How does a protein grip a surface that mixes greasy side chains, charges and exposed backbone? The site on coenzyme PQQ synthesis protein D (PqqD) from Nocardiopsis poses this problem. A strand running from Phe29 to Leu32 lies beside helices where leucines sit among aspartates and an arginine. Our binder is a nanobody, numbered sequentially along its chain, as is the target. All structures and binding effects here are model predictions, not experimental findings.

Target: MTGFTPAPGVRYAGTDDGAMLLDLSAGKFFGLNPTAATMWRFLACGTSPEETALRLASDLGVSAEQLVEDVRSLTAALLDRGLLSEEVSAP

Starting nanobody: QVQLVESGGGLVQAGGSLRLSCAASERTFSGYAMGWFRQAPGKEREFVAAIGWDGDSTDYADSVKGRFTISRDNNKNTISLQMNSLKPEDTAVYYCAANDLSDLPRSSEDVDHWGQGTQVTVSS

Predicted starting complex, target first:
Amino acid sequence: MTGFTPAPGVRYAGTDDGAMLLDLSAGKFFGLNPTAATMWRFLACGTSPEETALRLASDLGVSAEQLVEDVRSLTAALLDRGLLSEEVSAP
Amino acid sequence: QVQLVESGGGLVQAGGSLRLSCAASERTFSGYAMGWFRQAPGKEREFVAAIGWDGDSTDYADSVKGRFTISRDNNKNTISLQMNSLKPEDTAVYYCAANDLSDLPRSSEDVDHWGQGTQVTVSS
């Protein structure tokens, strides 16, 4: 099972319109809308995209099946920017 | 997979108007921060206009301010670029752009998804 953790030097700050991720090593910040901010909090604590979708689906009024591909896409974007890291558990 | 489908390009005389549209794949939890870039022959792709995921924020390149207007349609997944007072220097391939995060896509580094482009040609 592959989980995620914030990449080294990435910090989270809540804002009126969602959240901001601060990449301290690159000196950059990135905006997250309110729902994306909630997804970040689950993913950054090691929750899979699938479980994240399950936990959020009722709040969004959609099935988890509809949501999961969008959570996976957000996860990929966060990985590509170096904001999340994959954490592989030992067997 | 996100798809961006542009439409509305074509040939128009200087001083004329054209309206571009871009339809993005629906995202269940929100729309995308989106925008338009353009690339003239022999030049690098440059920022034209951007609009926030909820439609509240917009930004424009100085060269198009007052002439171009970006807007977001009611379904939140389609954006338009109204181009008025067109000049020959506006001739370019126009690309729709989307950011998976919420920052306005003002540079190519902020763009996660690109359309295939639509040609706009402004003749004198």
């Amino acid at each position: 099972m592959t989980g995620f953790t914030p990449a080294p030097g990435v910090r989270y700050a809540g804002t009126d319109d969602g959240a901001m991720l601060l990449d301290l090593s690159a000196g950059k910040f990135f905006g997250l809308n309110p729902t994306a901010a909630t997804m970040w909090r689950f993913l950054a604590c090691g929750t899979s995209p699938e479980e994240t979708a399950l936990r959020l689906a009722s709040d969004l009024g959609v099935s988890a099946e509809q949501l999961v591909e969008d959570v996976r896409s957000l996860t990929a974007a966060l990985l590509d920017r170096g904001l999340l890291s994959e954490e592989v558990s030992a067997p | 997979q996100v798809q961006l489908v542009e439409s509305g390009g074509g040939l128009v005389q200087a001083g004329g108007s054209l309206r571009l549209s871009c339809a993005a794949s629906e995202r269940t939890f929100s729309g995308y921060a989106m925008g338009w870039f353009r690339q003239a022959p022999g030049k690098e792709r440059e920022f034209v206009a951007a609009i926030g995921w909820d439609g509240d924020s917009t930004d424009y390149a100085d060269s198009v301010k007052g002439r171009f207007t970006i807007s977001r349609d009611n379904n939140k997944n389609t954006i338009s670029l109204q181009m008025n007072s067109l000049k020959p220097e506006d001739t370019a391939v126009y690309y729709c752009a989307a950011n998976d995060l919420s920052d306005l896509p003002r540079s190519s580094e902020d763009v996660d998804h690109w359309g295939q482009g639509t040609q706009v040609t402004v003749s004198s």

The binder's CDR1 loop meets the helices around target Asp70, CDR2 rests on target Asn33 and Pro34, and CDR3 reaches from the strand to target Arg81. Every change is made in the binder and judged against the current lead, initially the starting design.

We begin with D103S in CDR3. Asp103 lies against target Phe30 and hydrogen bonds to the backbone of target Gly31. Should the binder carry this change, its predicted affinity falls sharply. Serine keeps the hydrogen bond but loses the Phe30 contact, which suggests that this position needs some reach as well as polarity.

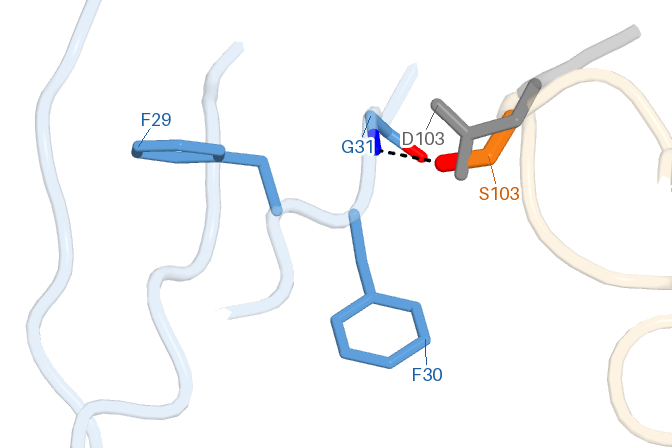
D103S beside target Phe29, Phe30 and Gly31, with the old side chain gray, the new one orange and target residues blue. The close-ups each come from a single predicted structure, whose polar contacts are dashed; a bond that most other predictions lack is treated as absent in the text.

The next candidate pairs T28I with D112N. Thr28 touches target Val62 and Leu67 and hydrogen bonds to Gln66 and Asp70; Asp112 forms a salt bridge with target Arg81, close to the like-charged Asp80. After these changes, the binder shows a large predicted loss in affinity. Isoleucine keeps the packing but has no hydroxyl for hydrogen bonding, and neutral asparagine gives up the salt bridge. Either loss could be responsible.

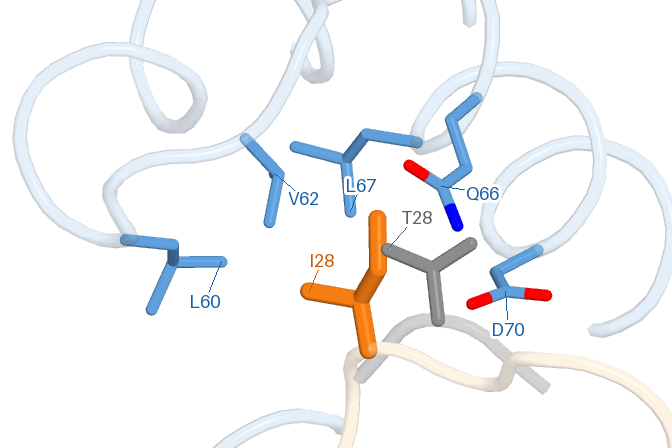
T28I with target Leu60, Val62, Gln66, Leu67 and Asp70.

Now consider L101I with S102R. Leu101 sits against target Phe30, Leu78 and Arg81, while Ser102 pairs backbone to backbone with target Gly31 and also hydrogen bonds to the main chain of Gly31 and Leu32. This variant shows greatly reduced binding in the model. No reliable pose emerges, so we can only guess that arginine is too large for serine's place on the strand.

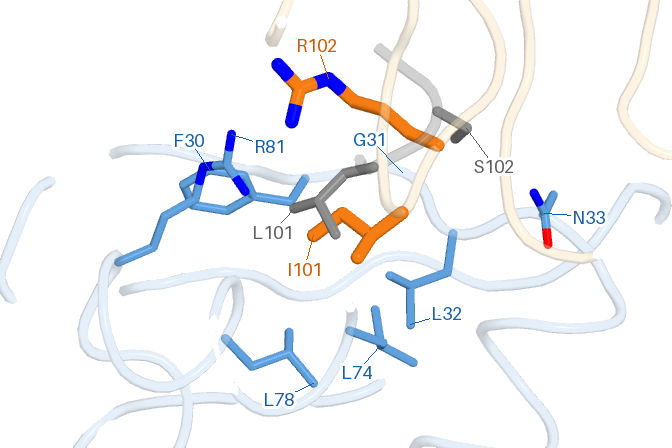
L101I and S102R near target Phe30, Gly31, Leu32, Leu78 and Arg81.

Take F29V, N99T and D103N together. Binder Phe29 contacts target Thr35, Met39, Leu67 and Asp70; Asn99 hydrogen bonds to target Arg81; Asp103 meets the strand as before. The predicted effect is favorable for binding, and this candidate becomes the current lead. Val29 retains Thr35 and Leu67, its backbone bonds to Asp70, and Thr99 keeps the Arg81 bond. Asn103 holds on to Phe30 and bonds to the backbone of both target Phe29 and Gly31. An amide can donate to backbone carbonyls as a carboxylate cannot, which may help, though the credit belongs to the set.

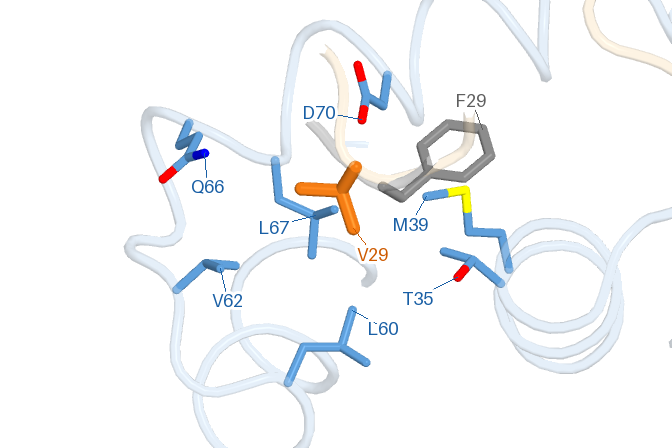
F29V among target Thr35, Met39, Val62, Leu67 and Asp70.

Next come T28N, S30L and S102N. In the current lead, Thr28 only grazes target Asp70, the backbone of Ser30 bonds to target Asn33, and Ser102 lies along the strand. Tested together, they are expected to come out far behind the lead. The pose shifts, and Leu30 reaches target Ala36 and Leu74, but Asn102 keeps only the backbone pairing and packing with Gly31. Losing serine's other hydrogen bonds is one plausible cost.

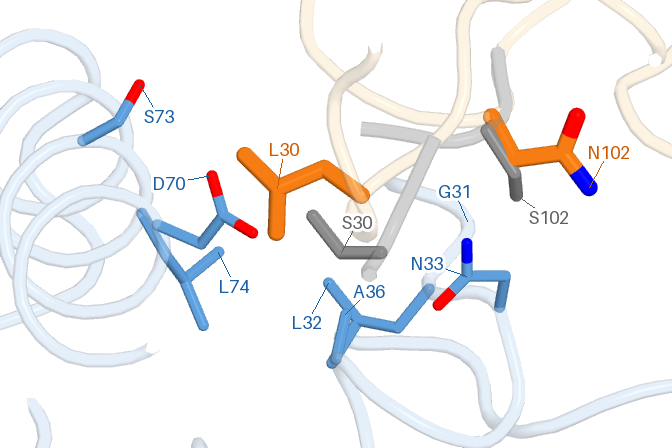
S30L and S102N with target Gly31, Leu32, Asn33, Ala36 and Leu74.

D100P changes a CDR3 aspartate that hydrogen bonds to target Ser73 and rests on Ser73, Leu74 and Ala77. The computed verdict is stabilizing for binding, so proline is carried forward. It covers the same helical patch without the hydrogen bond. Binder Tyr32 gains contact with Ser73, while Thr99 lets go of Arg81. Proline probably stiffens the loop and avoids burying a charge against a largely nonpolar surface.

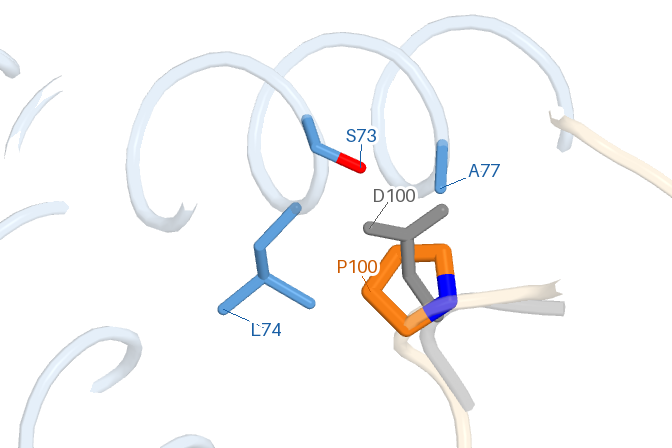
D100P against target Ser73, Leu74 and Ala77.

W53R and N103F alter the CDR2 tryptophan lying on target Asn33 and Pro34 and the asparagine bonded to the target strand. Should the binder carry both, its modelled affinity drops steeply. There is no dependable pose to inspect. An aromatic ring generally suits a proline surface, and phenylalanine cannot supply an amide's hydrogen bonds, so both changes are suspect.

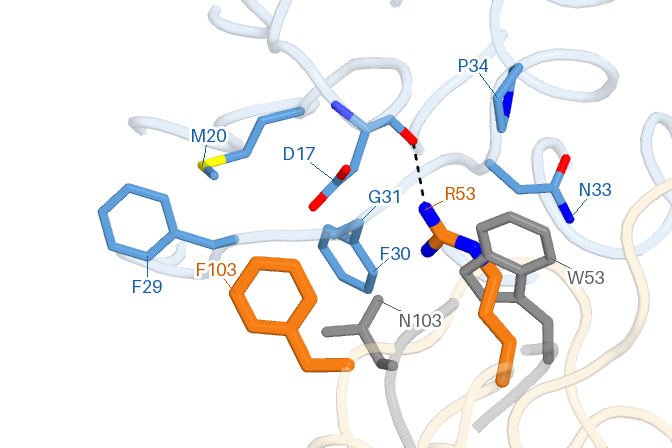
N103F and W53R near target Phe29, Phe30, Gly31, Asn33 and Pro34.

We return to CDR1 with E26Y and S30M. Glu26 brushes target Glu69, and Ser30 now touches target Thr35. After these changes, the binder shows a predicted gain in affinity, and both join the current lead. Tyr26 lies against Glu69, replacing an acid that sat near another acid. Met30 spreads over target Thr35, Ala36, Met39 and Asp70, with a backbone bond to Asp70. Its flexible chain seems to fit this recess, although its contribution cannot be separated from tyrosine's.

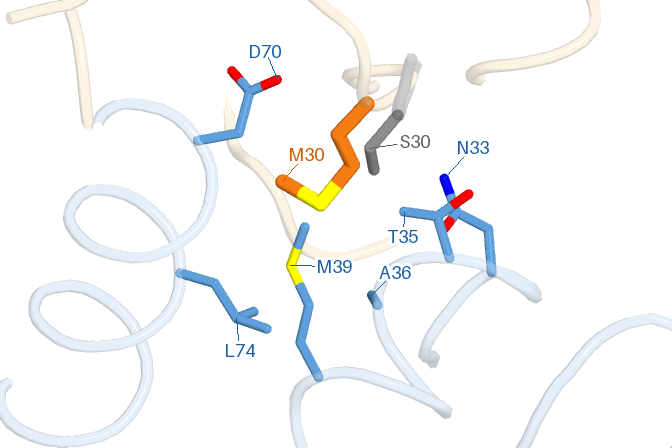
S30M among target Thr35, Ala36, Met39 and Asp70.

Another candidate combines R27F, L101E and D112S. Arg27 hardly meets target Gln66, Leu101 contacts target Phe30 and Arg81, and Asp112 rests on target Ala77 while pairing with Arg81. The variant shows much weaker predicted binding. The model finds no trustworthy pose, but placing a charge in greasy surroundings and removing a salt bridge are both plausible liabilities.

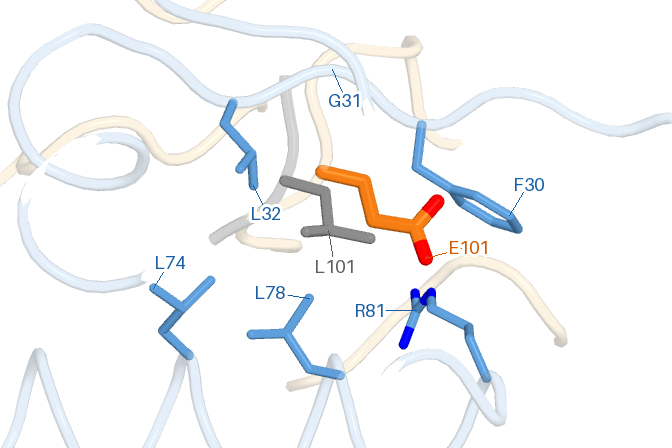
L101E, laid onto the earlier design's pose, near target Phe30, Leu32, Leu78 and Arg81.

L101W changes only the leucine against target Phe30 and Arg81. The predicted effect is unfavorable for binding. Tryptophan additionally reaches target Leu32, Leu74, Ala77, Leu78 and Leu83, yet binder Gly31 loses its bond to target Asn33, and binder Tyr32 loses its bond to Asp70 and its packing on Ser73. The larger ring may fill its own pocket at the expense of CDR1's fit.

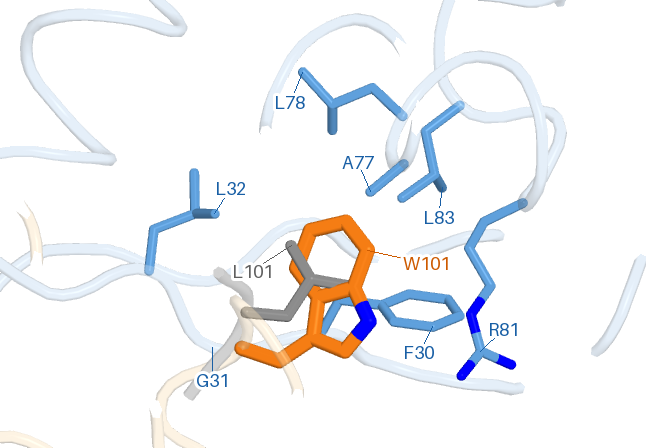
L101W with target Phe30, Leu32, Ala77, Leu78, Arg81 and Leu83.

S102G and N103V replace the neighboring side chains that hydrogen bond to the backbone of target Phe29, Gly31 and Leu32. If tested, this candidate should finish well behind the current lead, according to the model. Gly102 keeps only the backbone pairing, and Val103 makes no lasting contact. The main chain alone appears insufficient to secure this strand.

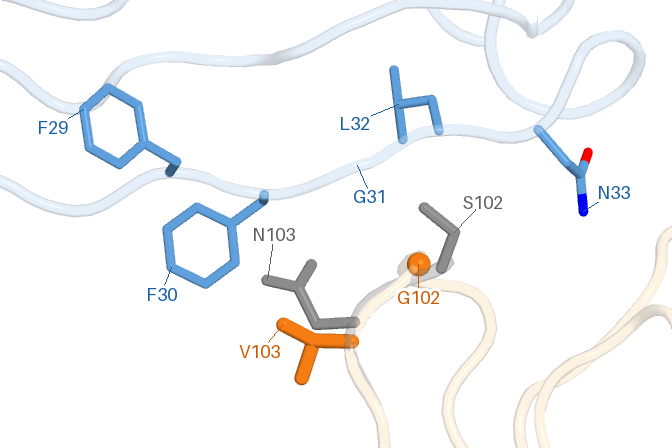
S102G and N103V beside the target strand from Phe29 to Asn33.

Consider T28N, V29E and N103Y. Thr28 skims target Asp70; Val29 now nestles against target Val62, Gln66 and Leu67, with a backbone bond to Asp70; Asn103 holds the strand. The computed verdict is strongly destabilizing for binding. Asn28 and Tyr103 find no stable partners, and Glu29 moves to target Thr35 and Leu60. The likely cost is a weakened grip on both the hydrophobic patch and the strand.

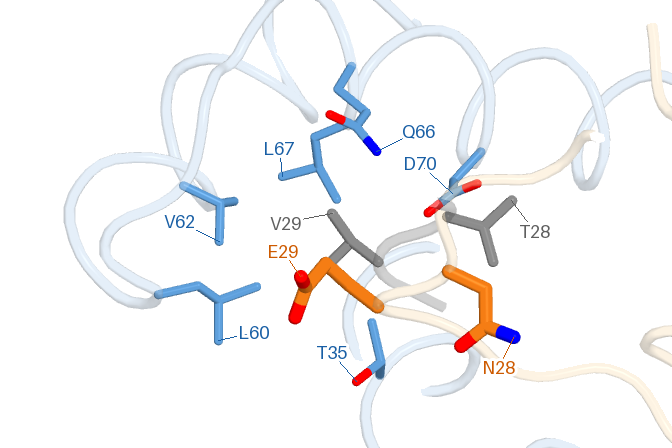
V29E and T28N near target Thr35, Leu60, Val62, Leu67 and Asp70.

R27F, L101I and N103P replace the arginine grazing target Gln66, the leucine on target Phe30 and Arg81, and the strand-bound asparagine. Should the binder carry them, its expected affinity falls a long way. Phe27 gains a backbone bond to Gln66 and Ile101 touches more of the pocket, but Pro103 makes no hydrogen bonds to the strand, and binder Trp53 slips off target Pro34. These losses may outweigh the added packing.

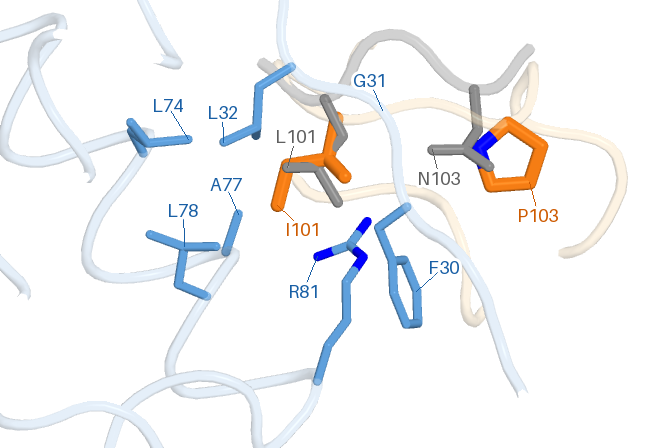
L101I and N103P with target Phe30, Gly31, Leu32, Leu78 and Arg81.

P100R replaces the proline resting on target Ser73, Leu74 and Ala77. After this change, the binder shows a large computed loss relative to the current lead. No convincing pose remains; a long, charged side chain presumably fits poorly against this close helical surface.

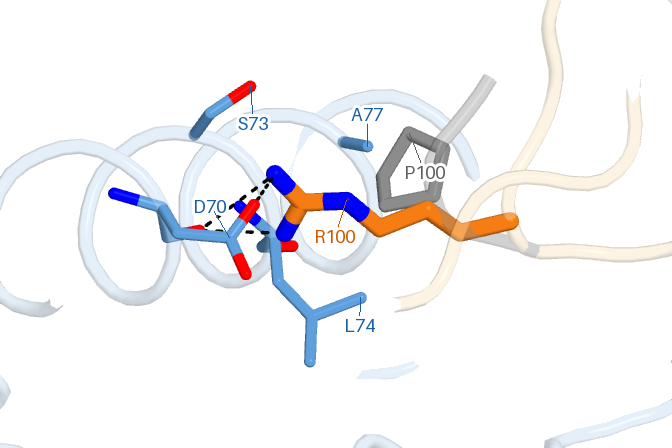
P100R near target Asp70, Ser73, Leu74 and Ala77.

P100L puts leucine on the same patch in place of proline. This variant shows reduced binding in the model. Leucine keeps target Ser73 and Leu74 but loses Ala77, and binder Tyr32 loses its hydrogen bonds to target Asp70 and Ser73. Proline's compact, rigid shape therefore seems to matter beyond its being nonpolar.

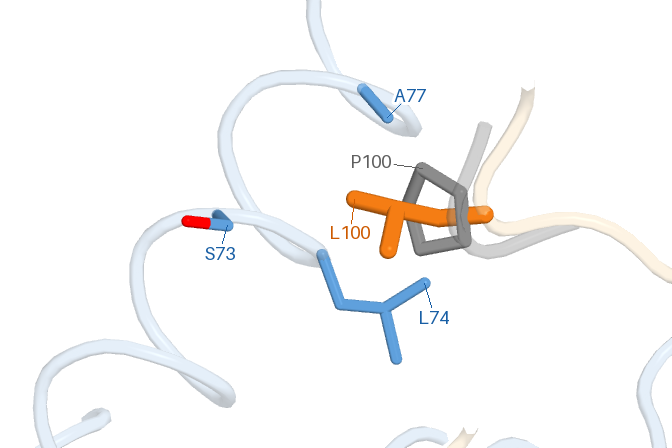
P100L against target Ser73, Leu74 and Ala77.

In the pair E109Q and D112W, the old glutamate only brushes target Arg81, while the old aspartate forms a salt bridge with it. The predicted effect is strongly unfavorable for binding. Gln109 stays marginal, and Trp112 covers target Phe30, Ala77, Leu78, Arg81 and Leu83. The salt bridge is gone, along with binder Tyr32's hydrogen bonds, and the new surface apparently does not compensate.

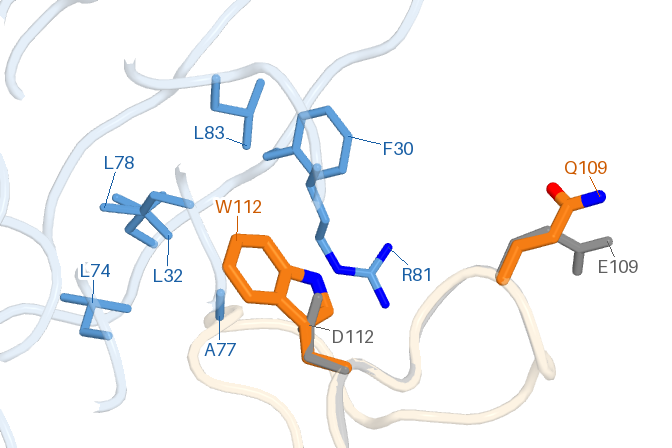
D112W and E109Q, with the old binder laid onto the new pose, near target Phe30, Ala77, Leu78, Arg81 and Leu83.

Now take T28K, V29N and P100Y. Thr28 lightly touches target Asp70, Val29 sits by target Val62 and Leu67, and Pro100 covers target Ser73, Leu74 and Ala77. If tested, the candidate is predicted to come out far behind the current lead. Tyr100 keeps the patch and bonds to Ser73, but Lys28 and Asn29 make no persistent contact, and binder Tyr32 leaves Ser73. Both a polar residue at 29 and bulk at 100 may contribute.

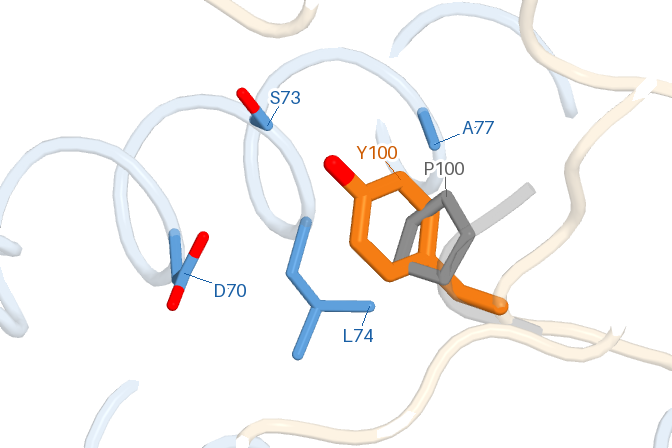
P100Y with target Asp70, Ser73, Leu74 and Ala77.

The best design carries E26Y, F29V, S30M, N99T, D100P and D103N. It is predicted to bind far better than the starting nanobody, and its interface is modelled with confidence.

Final nanobody: QVQLVESGGGLVQAGGSLRLSCAASYRTVMGYAMGWFRQAPGKEREFVAAIGWDGDSTDYADSVKGRFTISRDNNKNTISLQMNSLKPEDTAVYYCAATPLSNLPRSSEDVDHWGQGTQVTVSS

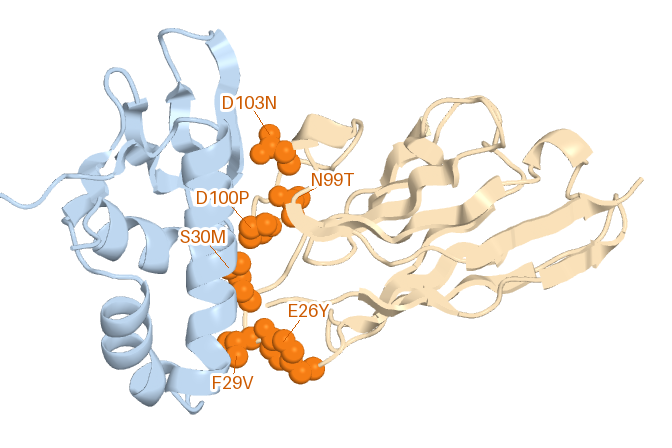
The final complex, with the target pale blue, the binder pale orange and side chains that differ from the start shown as orange spheres.

What does this target want? Along its strand, the predictions favor small to medium polar side chains that hydrogen bond to backbone: binder Ser102 and Asn103. Against its helices, they favor fitted nonpolar residues, with Val29 by target Val62 and Leu67, Met30 by target Ala36 and Met39, Pro100 on target Ser73, Leu74 and Ala77, and Leu101 by target Phe30. Around these, the favored design keeps Asp112 paired with target Arg81, Trp53 on target Pro34, Tyr26 on target Glu69, and Tyr32 bonded to target Asp70 and Ser73.

The evidence is most direct at binder positions 100, 101 and 103, where changes are tested alone; elsewhere it rests on combinations and modelled contacts. The predictions argue against charges on the nonpolar patches, extra bulk at 100 or 101, and giving up the strand hydrogen bonds or the salt bridge. A side chain that touches more of the target can still lower predicted affinity, so always check what happens to the contacts around it.